The target was a bacterial RNA-binding protein: MEIKIKDEYIKLDQLLKFANLVASGGEAKEVIKQGMVLVNGEIETRRGKKIRPSDIVSFADEEIMVK

The starting binder was a nanobody, numbered sequentially along its chain: QVQLVESGGGLVQPGGSLRLSCVASGFTLSSDSGAFMGWFRQAPGKEREGLSRIELGSSGTTSYSDSVKGRFTISRDNAKNTVYLQMNSLKPEDTAVYYCARLRPRRGSGPYDAYWGQGTQVTVSS

The predicted pose of the binder on its target:
């Protein structure tokens, strides 16, 4: 899926919530800490990771291309 | 029942190497598609961080965190139902308890299928 952001970045936990891949901020934090989320093919465990246009985020067989 | 047993930790000098093992029982690495095995670590006073993962089933796709990429290598031996972490060029900041885990990501449900080993201590000190 593709998600367009207005700002220079969106935090990783906020992106997962915005994409409806998690139900809450608490769930976002937990799945990120558990290493279930990839950013550009690398494991990201920091919920506040800044995600910028052109980054690709993968979770639960979904890919998010941020624009 | 799922069990994961880590071994291979210990004391090593900076620049040294260790190989950790995680023996799995209660499931088969080669047939558990949709899950992965991961290595994690936790240093005193810090949150647990994910280091590496390998997809289960017929895949074998590996992924690494930026902090260990190029130094650590995850692999698995399906015949022994075992996952390894080869750790090279070790630094004092790698000192932590290392855990293996079996995780199955699910949308909107959190990590229901999270099973953790007991951990093995790695100490990098001169």
């Amino acid at each position: 899926m593709e998600i367009k952001i207005k700002d220079e970045y969106i935090k990783l936990d906020q992106l997962l919530k915005f994409a409806n891949l998690v139900a809450s901020g608490g769930e976002a934090k937990e799945v990120i800490k558990q290493g279930m989320v990839l950013v550009n093919g690398e494991i990201e465990t920091r919920r506040g990771k800044k995600i910028r246009p052109s980054d690709i985020v993968s979770f639960a067989d979904e890919e998010i291309m941020v624009k | 029942q799922v069990q994961l047993v880590e071994s291979g930790g210990g004391l090593v000098q900076p620049g040294g190497s260790l190989r950790l093992s995680c023996v799995a029982s209660g499931f088969t690495l080669s047939s558990d598609s949709g899950a992965f095995m991961g290595w994690f670590r936790q240093a005193p006073g810090k949150e647990r961080e994910g280091l590496s993962r390998i997809e289960l089933g017929s895949s074998g796709t590996t992924s690494y965190s930026d902090s260990v990429k190029g130094r650590f290598t995850i692999s698995r031996d399906n015949a022994k139902n075992t996952v390894y972490l080869q750790m090279n060029s070790l630094k004092p900041e790698d000192t932590a308890v290392y855990y293996c885990a079996r995780l199955r990501p699910r949308r909107g449900s959190g990590p229901y299928d999270a099973y953790w080993g007991q951990g093995t201590q790695v100490t990098v000190s001169s």

All structures and binding effects described here were computed rather than measured, and they could be mistaken.

## Design 1: R106G and S109W

In summary, R106G with S109W was a predicted setback. Both positions lay in the binder's CDR3 loop, where R106 had only grazed target F59 and A60, and S109 had grazed target E27. The variant could not be placed reliably on the target, and such faint original contacts did not explain why.

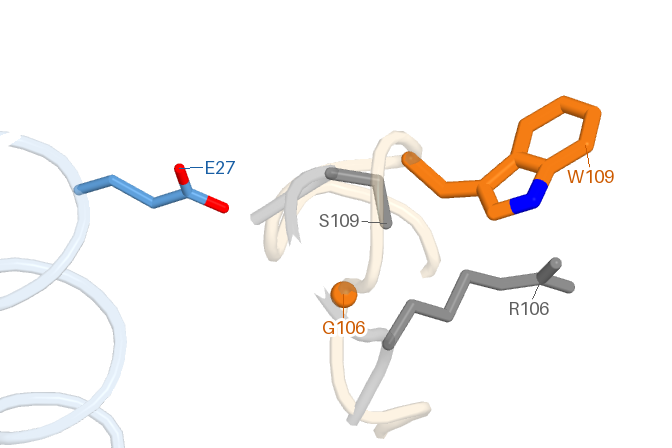
R106G and S109W near target E27, with old side chains in gray, new ones in orange and target residues in blue. Only one of the repeated predictions is pictured each time, with dashes for its possible hydrogen bonds; the text goes by what most predictions agree on, which may be fewer bonds.

## Design 2: R53P and R107N

For predicted binding, R53P with R107N was harmful. Binder R53, in CDR2, had hydrogen-bonded to the backbone of target G35 and rested against target L38 and I43. In CDR3, R107 had leaned on target L21 and formed a salt bridge with target E62. No dependable pose emerged, and either edit could have been responsible: proline cannot donate a hydrogen bond, and asparagine lacks the charge for a salt bridge.

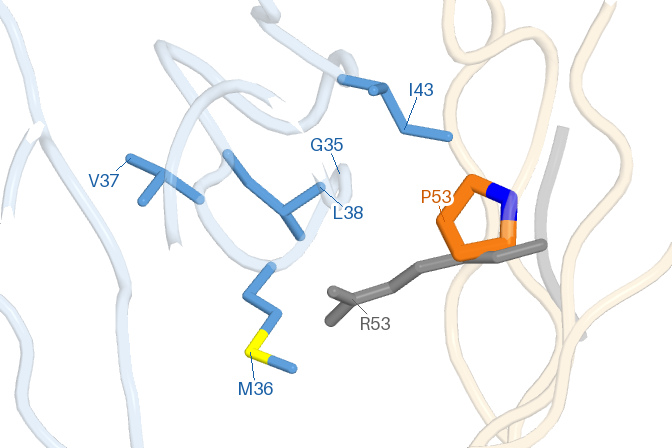
R53P, overlaid on the earlier pose, with target G35, M36, V37, L38 and I43.

## Design 3: F36W and G108S

Set against the running best, the F36W and G108S variant was predicted to be a roughly equivalent binder and was not kept. Binder F36, in CDR1, had touched target M36, and G108, in CDR3, had shared a backbone hydrogen bond with target L21. Neither replacement held a steady contact.

The binder shifted, and its R53 lost hold of target G35 and I43. New framework contacts may have compensated: binder F40 met target M36, while binder S63 and Y64 hydrogen-bonded to target G41 and E42, respectively.

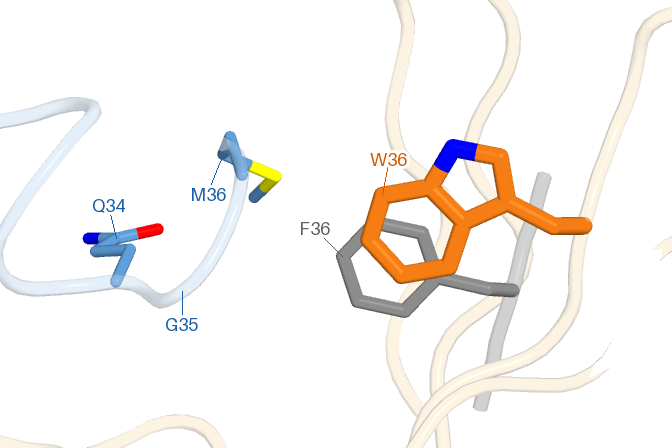
F36W with target Q34, G35 and M36.

## Design 4: L103D and S109G

The CDR3 edits L103D and S109G weakened predicted binding. Binder L103 had lain against target Q34 and M36, whereas S109 had hardly reached target E27. The variant's placement was uncertain. A charged aspartate plausibly suited the nonpolar methionine poorly, although added flexibility from glycine could also have mattered.

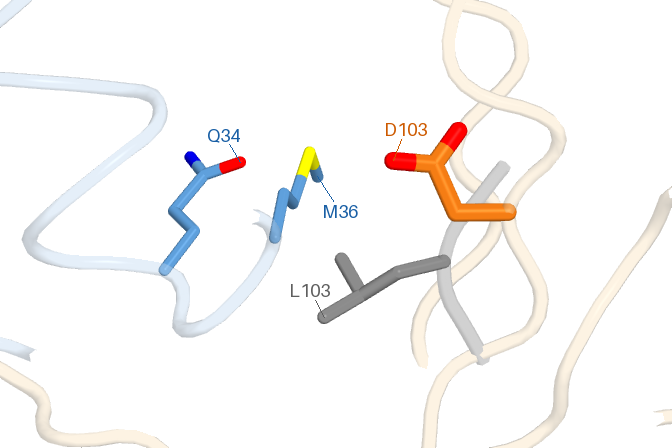
L103D with target Q34 and M36.

## Design 5: L103N and R106E

The L103N and R106E variant was predicted to engage the target less strongly than the running best. A small polar side chain replaced the leucine beside target Q34 and M36, and the charge was reversed near target F59 and A60. Lost nonpolar contact was again a possible cause, but there was no trustworthy pose to confirm it.

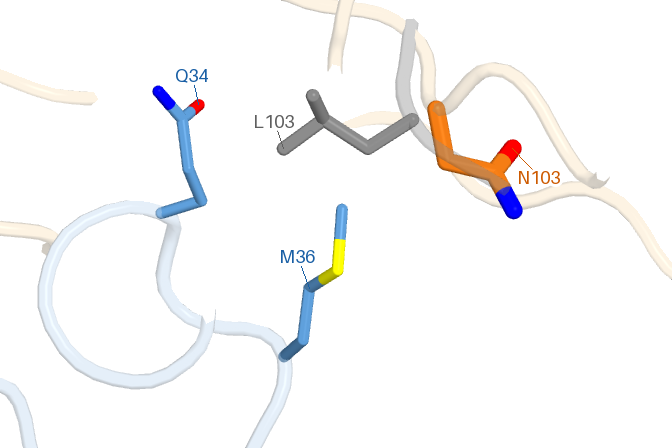
L103N, overlaid on the earlier pose, with target Q34 and M36.

## Design 6: R53S and P105M

Modelled with the target, the R53S and P105M variant seemed a weaker binder, and it found no well-defined position. Serine was probably too short to replace binder R53 against target G35, L38 and I43. In CDR3, methionine replaced a proline that had touched target A60 and may have stiffened the loop.

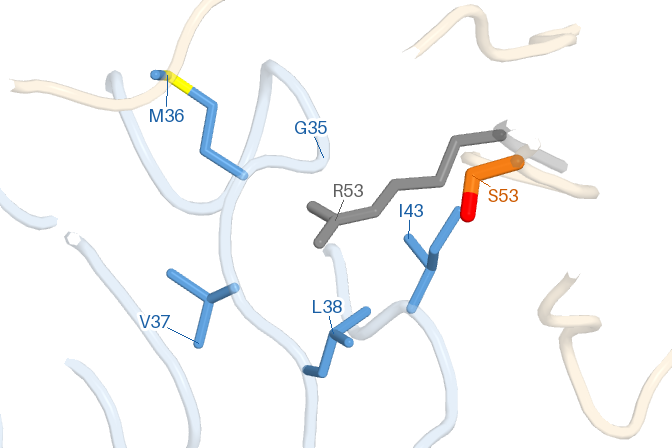
R53S with target G35, M36, V37, L38 and I43.

## Design 7: L103R and P111L

Overall, L103R with P111L was predicted to be a neutral change, so the starting binder remained the running best. Binder R103 kept leucine's contact with target M36 and hydrogen-bonded to target Q34, illustrating how arginine offers both a nonpolar stem and a polar tip. CDR3 position 111 had no lasting contact before or after. The framework gained hydrogen bonds to target K33, G41 and E42, without an evident net benefit.

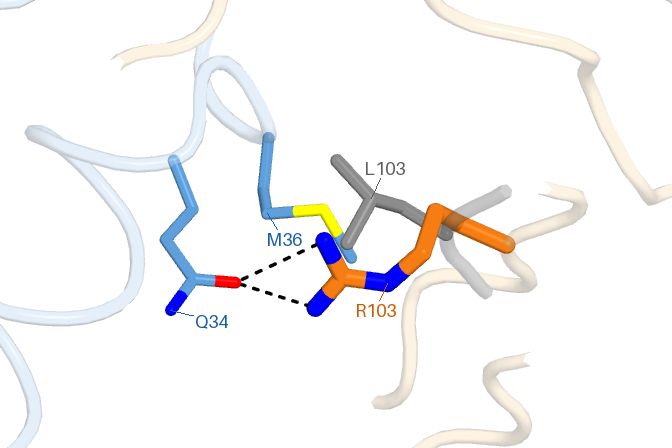
L103R with target Q34 and M36.

## Design 8: G108R and P111L

For predicted binding, G108R with P111L was beneficial, and this design became the running best. Binder G108 had offered only a backbone hydrogen bond to target L21. Arginine kept that bond, lay along the target from N20 to A23, and added hydrogen bonds with target N20, the V22 backbone and, through its own backbone, E27.

Binder L111 settled against target E30, V31, Q34 and M36, where proline had made no steady contact. The same leucine had been idle in design 7, suggesting that its fit depended on the rest of the loop.

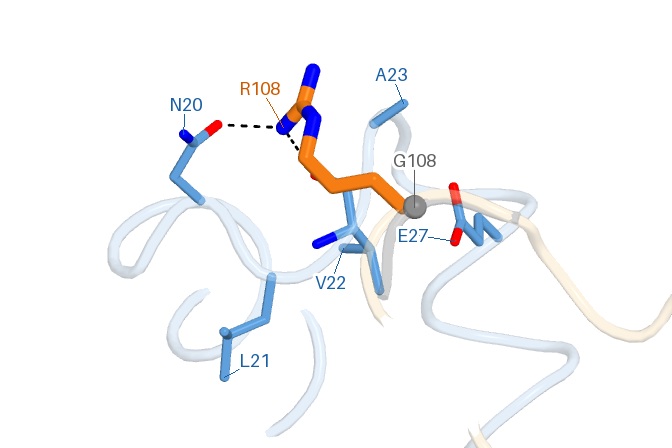
G108R with target N20, L21, V22, A23 and E27.

## Design 9: R107Y and R108K

Placing R107Y and R108K in the binder weakened its predicted binding and left its pose unresolved. Tyrosine could not reproduce the salt bridge from binder R107 to target E62. Lysine preserved the charge at position 108 but lacked arginine's broad hydrogen-bonding tip, which may have mattered around target N20 and V22.

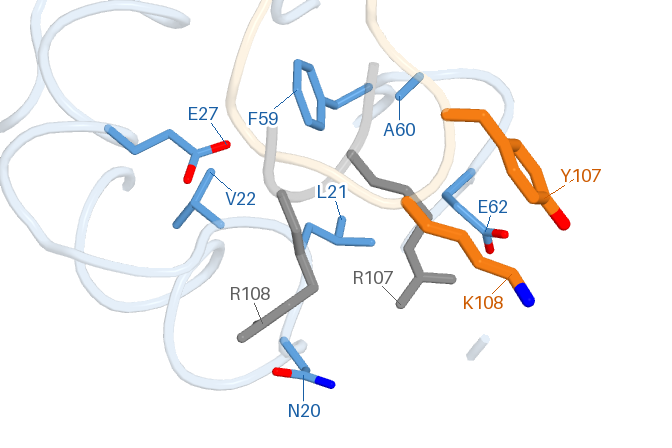
R107Y and R108K, overlaid on the earlier pose, with target N20, L21, V22, E27, F59, A60 and E62.

## Design 10: R53Q and P105R

The R53Q and P105R variant was expected to engage the target far less strongly than the running best. Binder R53 had hydrogen-bonded to the backbone of target G35 and M36, while binder P105 had nestled against target M36, F59 and A60. No reliable complex emerged. Glutamine may have lacked the necessary reach, and a large charged residue at 105 may have fitted that nonpolar patch badly.

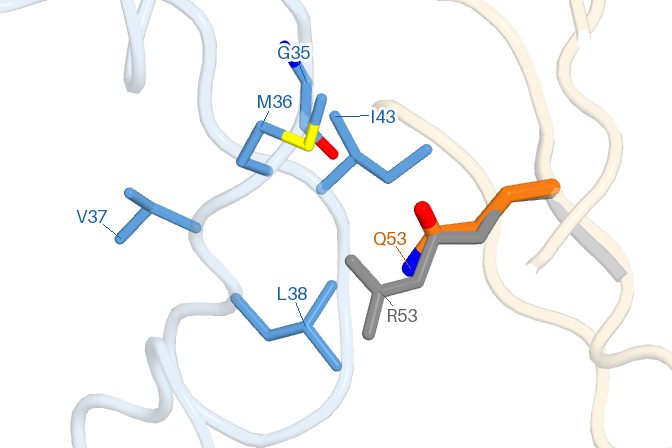
R53Q with target G35, M36, V37, L38 and I43.

## Design 11: L103I and R108L

Compared with the running best, the L103I and R108L variant was a stronger predicted binder, and both edits were carried forward. Binder I103 stayed on target M36 but gave up leucine's contact with Q34. Binder L108 lost arginine's side-chain hydrogen bonds, yet still covered target N20, L21 and V22 and kept the backbone bond to L21.

In the framework, R48 and G50 gained hydrogen bonds to target Q34 and K33, respectively, and D66 no longer sat near the like-charged target E42. These changes may have outweighed the losses, which included the bond from binder R53 to target G35.

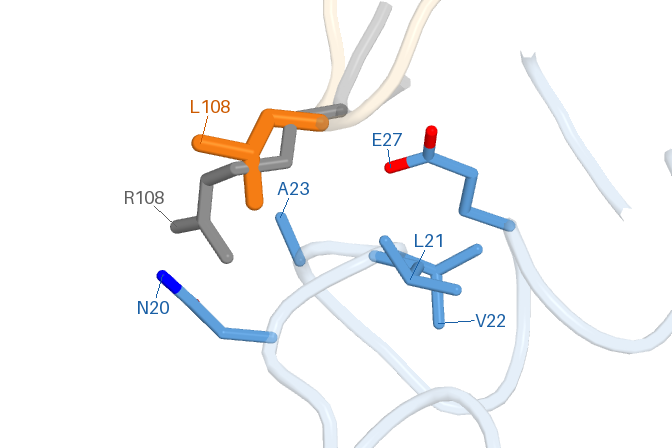
R108L with target N20, L21, V22, A23 and E27.

## Design 12: R53E and L108N

In the modelling, the R53E and L108N variant appeared a much weaker binder, with no convincing placement. Glutamate could not donate the hydrogen bond that binder R53 had made to the backbone of target M36. Asparagine offered less nonpolar surface than leucine for target L21 and V22. Either loss could have contributed.

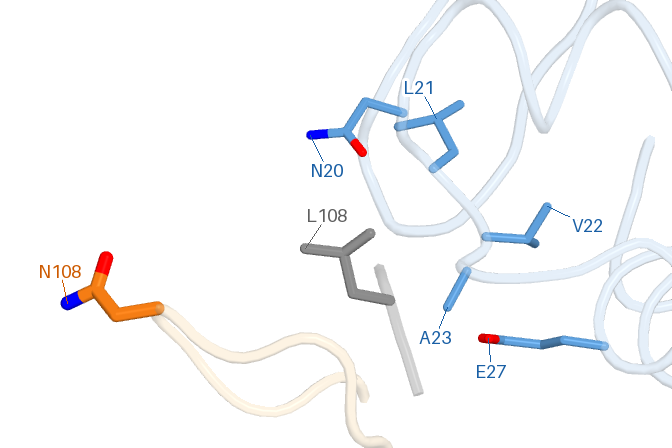
L108N, overlaid on the earlier pose, with target N20, L21, V22, A23 and E27.

## Design 13: R106D and R107G

Taken together, R106D and R107G were a large predicted setback. Binder D106 lost arginine's light touch on target F59 and A60. Binder R107 had engaged target N20, L21 and E62, whereas glycine merely brushed target D61. The losses spread: binder L108 let go of target V22 and its backbone bond to L21, and binder R53 lost its bond to target M36. Removing positive charge near the target's acidic D61 and E62 may have helped unseat the loop.

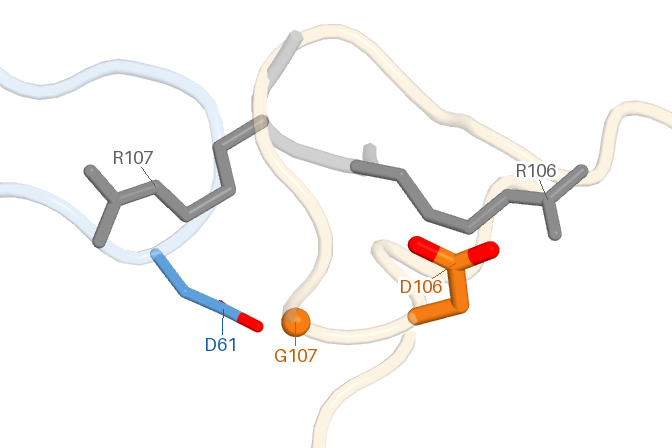
R106D and R107G near target D61, with the old binder overlaid on the new pose.

## Design 14: R53K and R107Y

For computed binding, R53K with R107Y was very harmful, and the pose could not be established. Lysine retained the charge of binder R53 but may not have matched its fit against target M36, L38 and I43. Tyrosine again removed the charge that had paired with target E62. With both changed at once, lysine's adequacy on its own remained unknown.

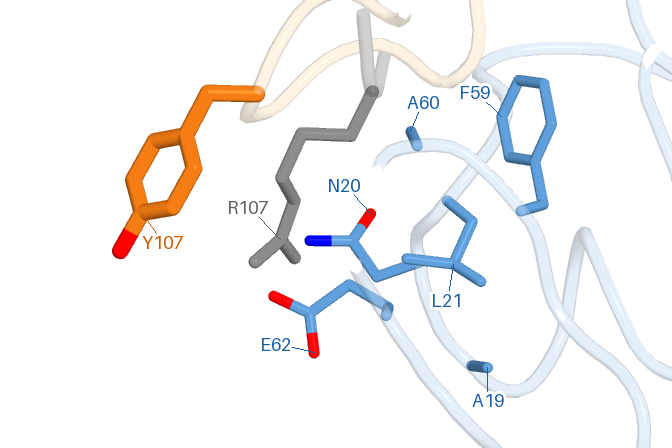
R107Y, overlaid on the earlier pose, with target A19, N20, L21, F59, A60 and E62.

## Design 15: R106G and L108G

The binder edits R106G and L108G reduced predicted binding. Position 106 remained marginal, just skimming target A60. Glycine at 108 kept none of leucine's contacts with target N20, L21 and V22, not even the backbone bond, suggesting that a side chain helped hold this stretch in place. Elsewhere, binder F36 left target M36 as binder Y112 met it, and binder R48 lost its bonds to target Q34.

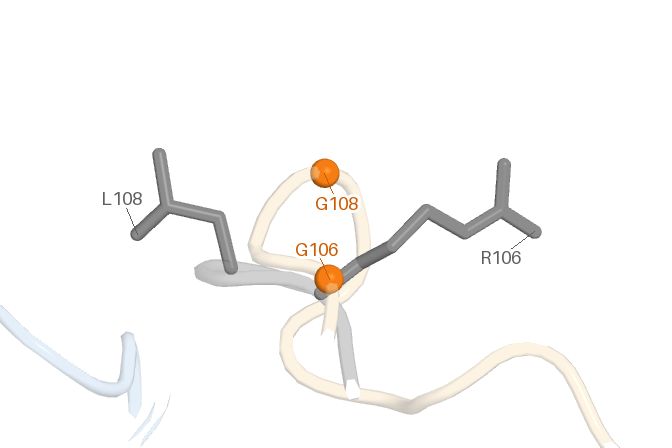
R106G and L108G, with the old binder overlaid on the new pose and no target residue close enough to draw.

## Design 16: L108R and Y112G

The L108R and Y112G variant was predicted to engage the target far more strongly than the running best, and replaced it. Binder R108 regained its hydrogen bonds to target N20 and the V22 backbone, reached A23 and kept the backbone bond to L21. In CDR3, Y112 had rested on target V31, while glycine made no stable contact.

Arginine alone was not a sure explanation, since design 11 had improved while giving it up. Removing the bulky tyrosine may have let the loop settle better, but the contacts did not establish this.

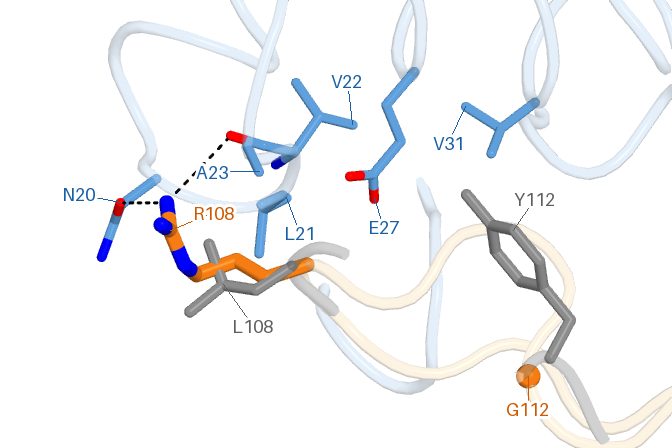
L108R and Y112G with target N20, L21, V22, A23, E27 and V31.

## What the predictions favored

Design 16 was the overall best, carrying L103I, G108R, P111L and Y112G relative to the start. It had a confidently modelled interface and far better predicted binding than the starting nanobody.

Its sequence was: QVQLVESGGGLVQPGGSLRLSCVASGFTLSSDSGAFMGWFRQAPGKEREGLSRIELGSSGTTSYSDSVKGRFTISRDNAKNTVYLQMNSLKPEDTAVYYCARIRPRRRSGLGDAYWGQGTQVTVSS

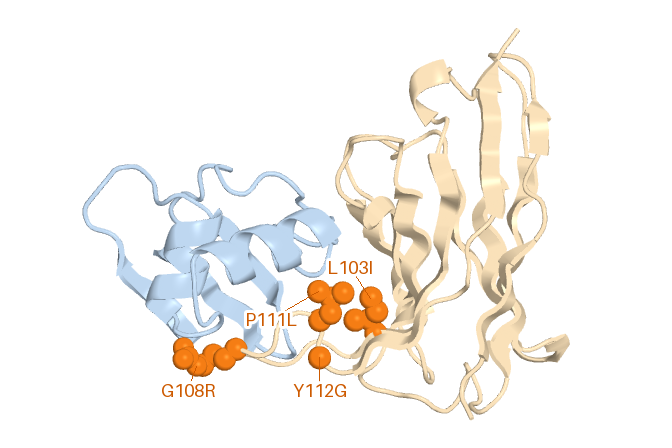
The whole final complex, with the target in pale blue, the binder in pale orange and side chains that differ from the start as orange spheres.

Because edits came in pairs, preferences at single positions remained inferences. The predictions favored nonpolar cover around target M36, supplied by binder F36, F40, I103, P105 and L111. Along target N20 to A23, they favored a substantial side chain at binder 108: leucine served, but the best combination paired a hydrogen-bonding arginine there with glycine at 112.

They also favored keeping arginine at binder 53, against the target's M36 backbone, L38 and I43, and at 107, beside target L21. The framework carried much of the remaining interface, with salt bridges from binder E47 and K69 to target K29 and E42, and backbone bonds from binder G50 and Y64 to target K33 and I43, respectively.

The changes to avoid were those found only in weaker predicted binders: replacing binder R53, P105, R106, R107 or S109, putting aspartate or asparagine at 103, or changing 108 to lysine, asparagine or back to glycine.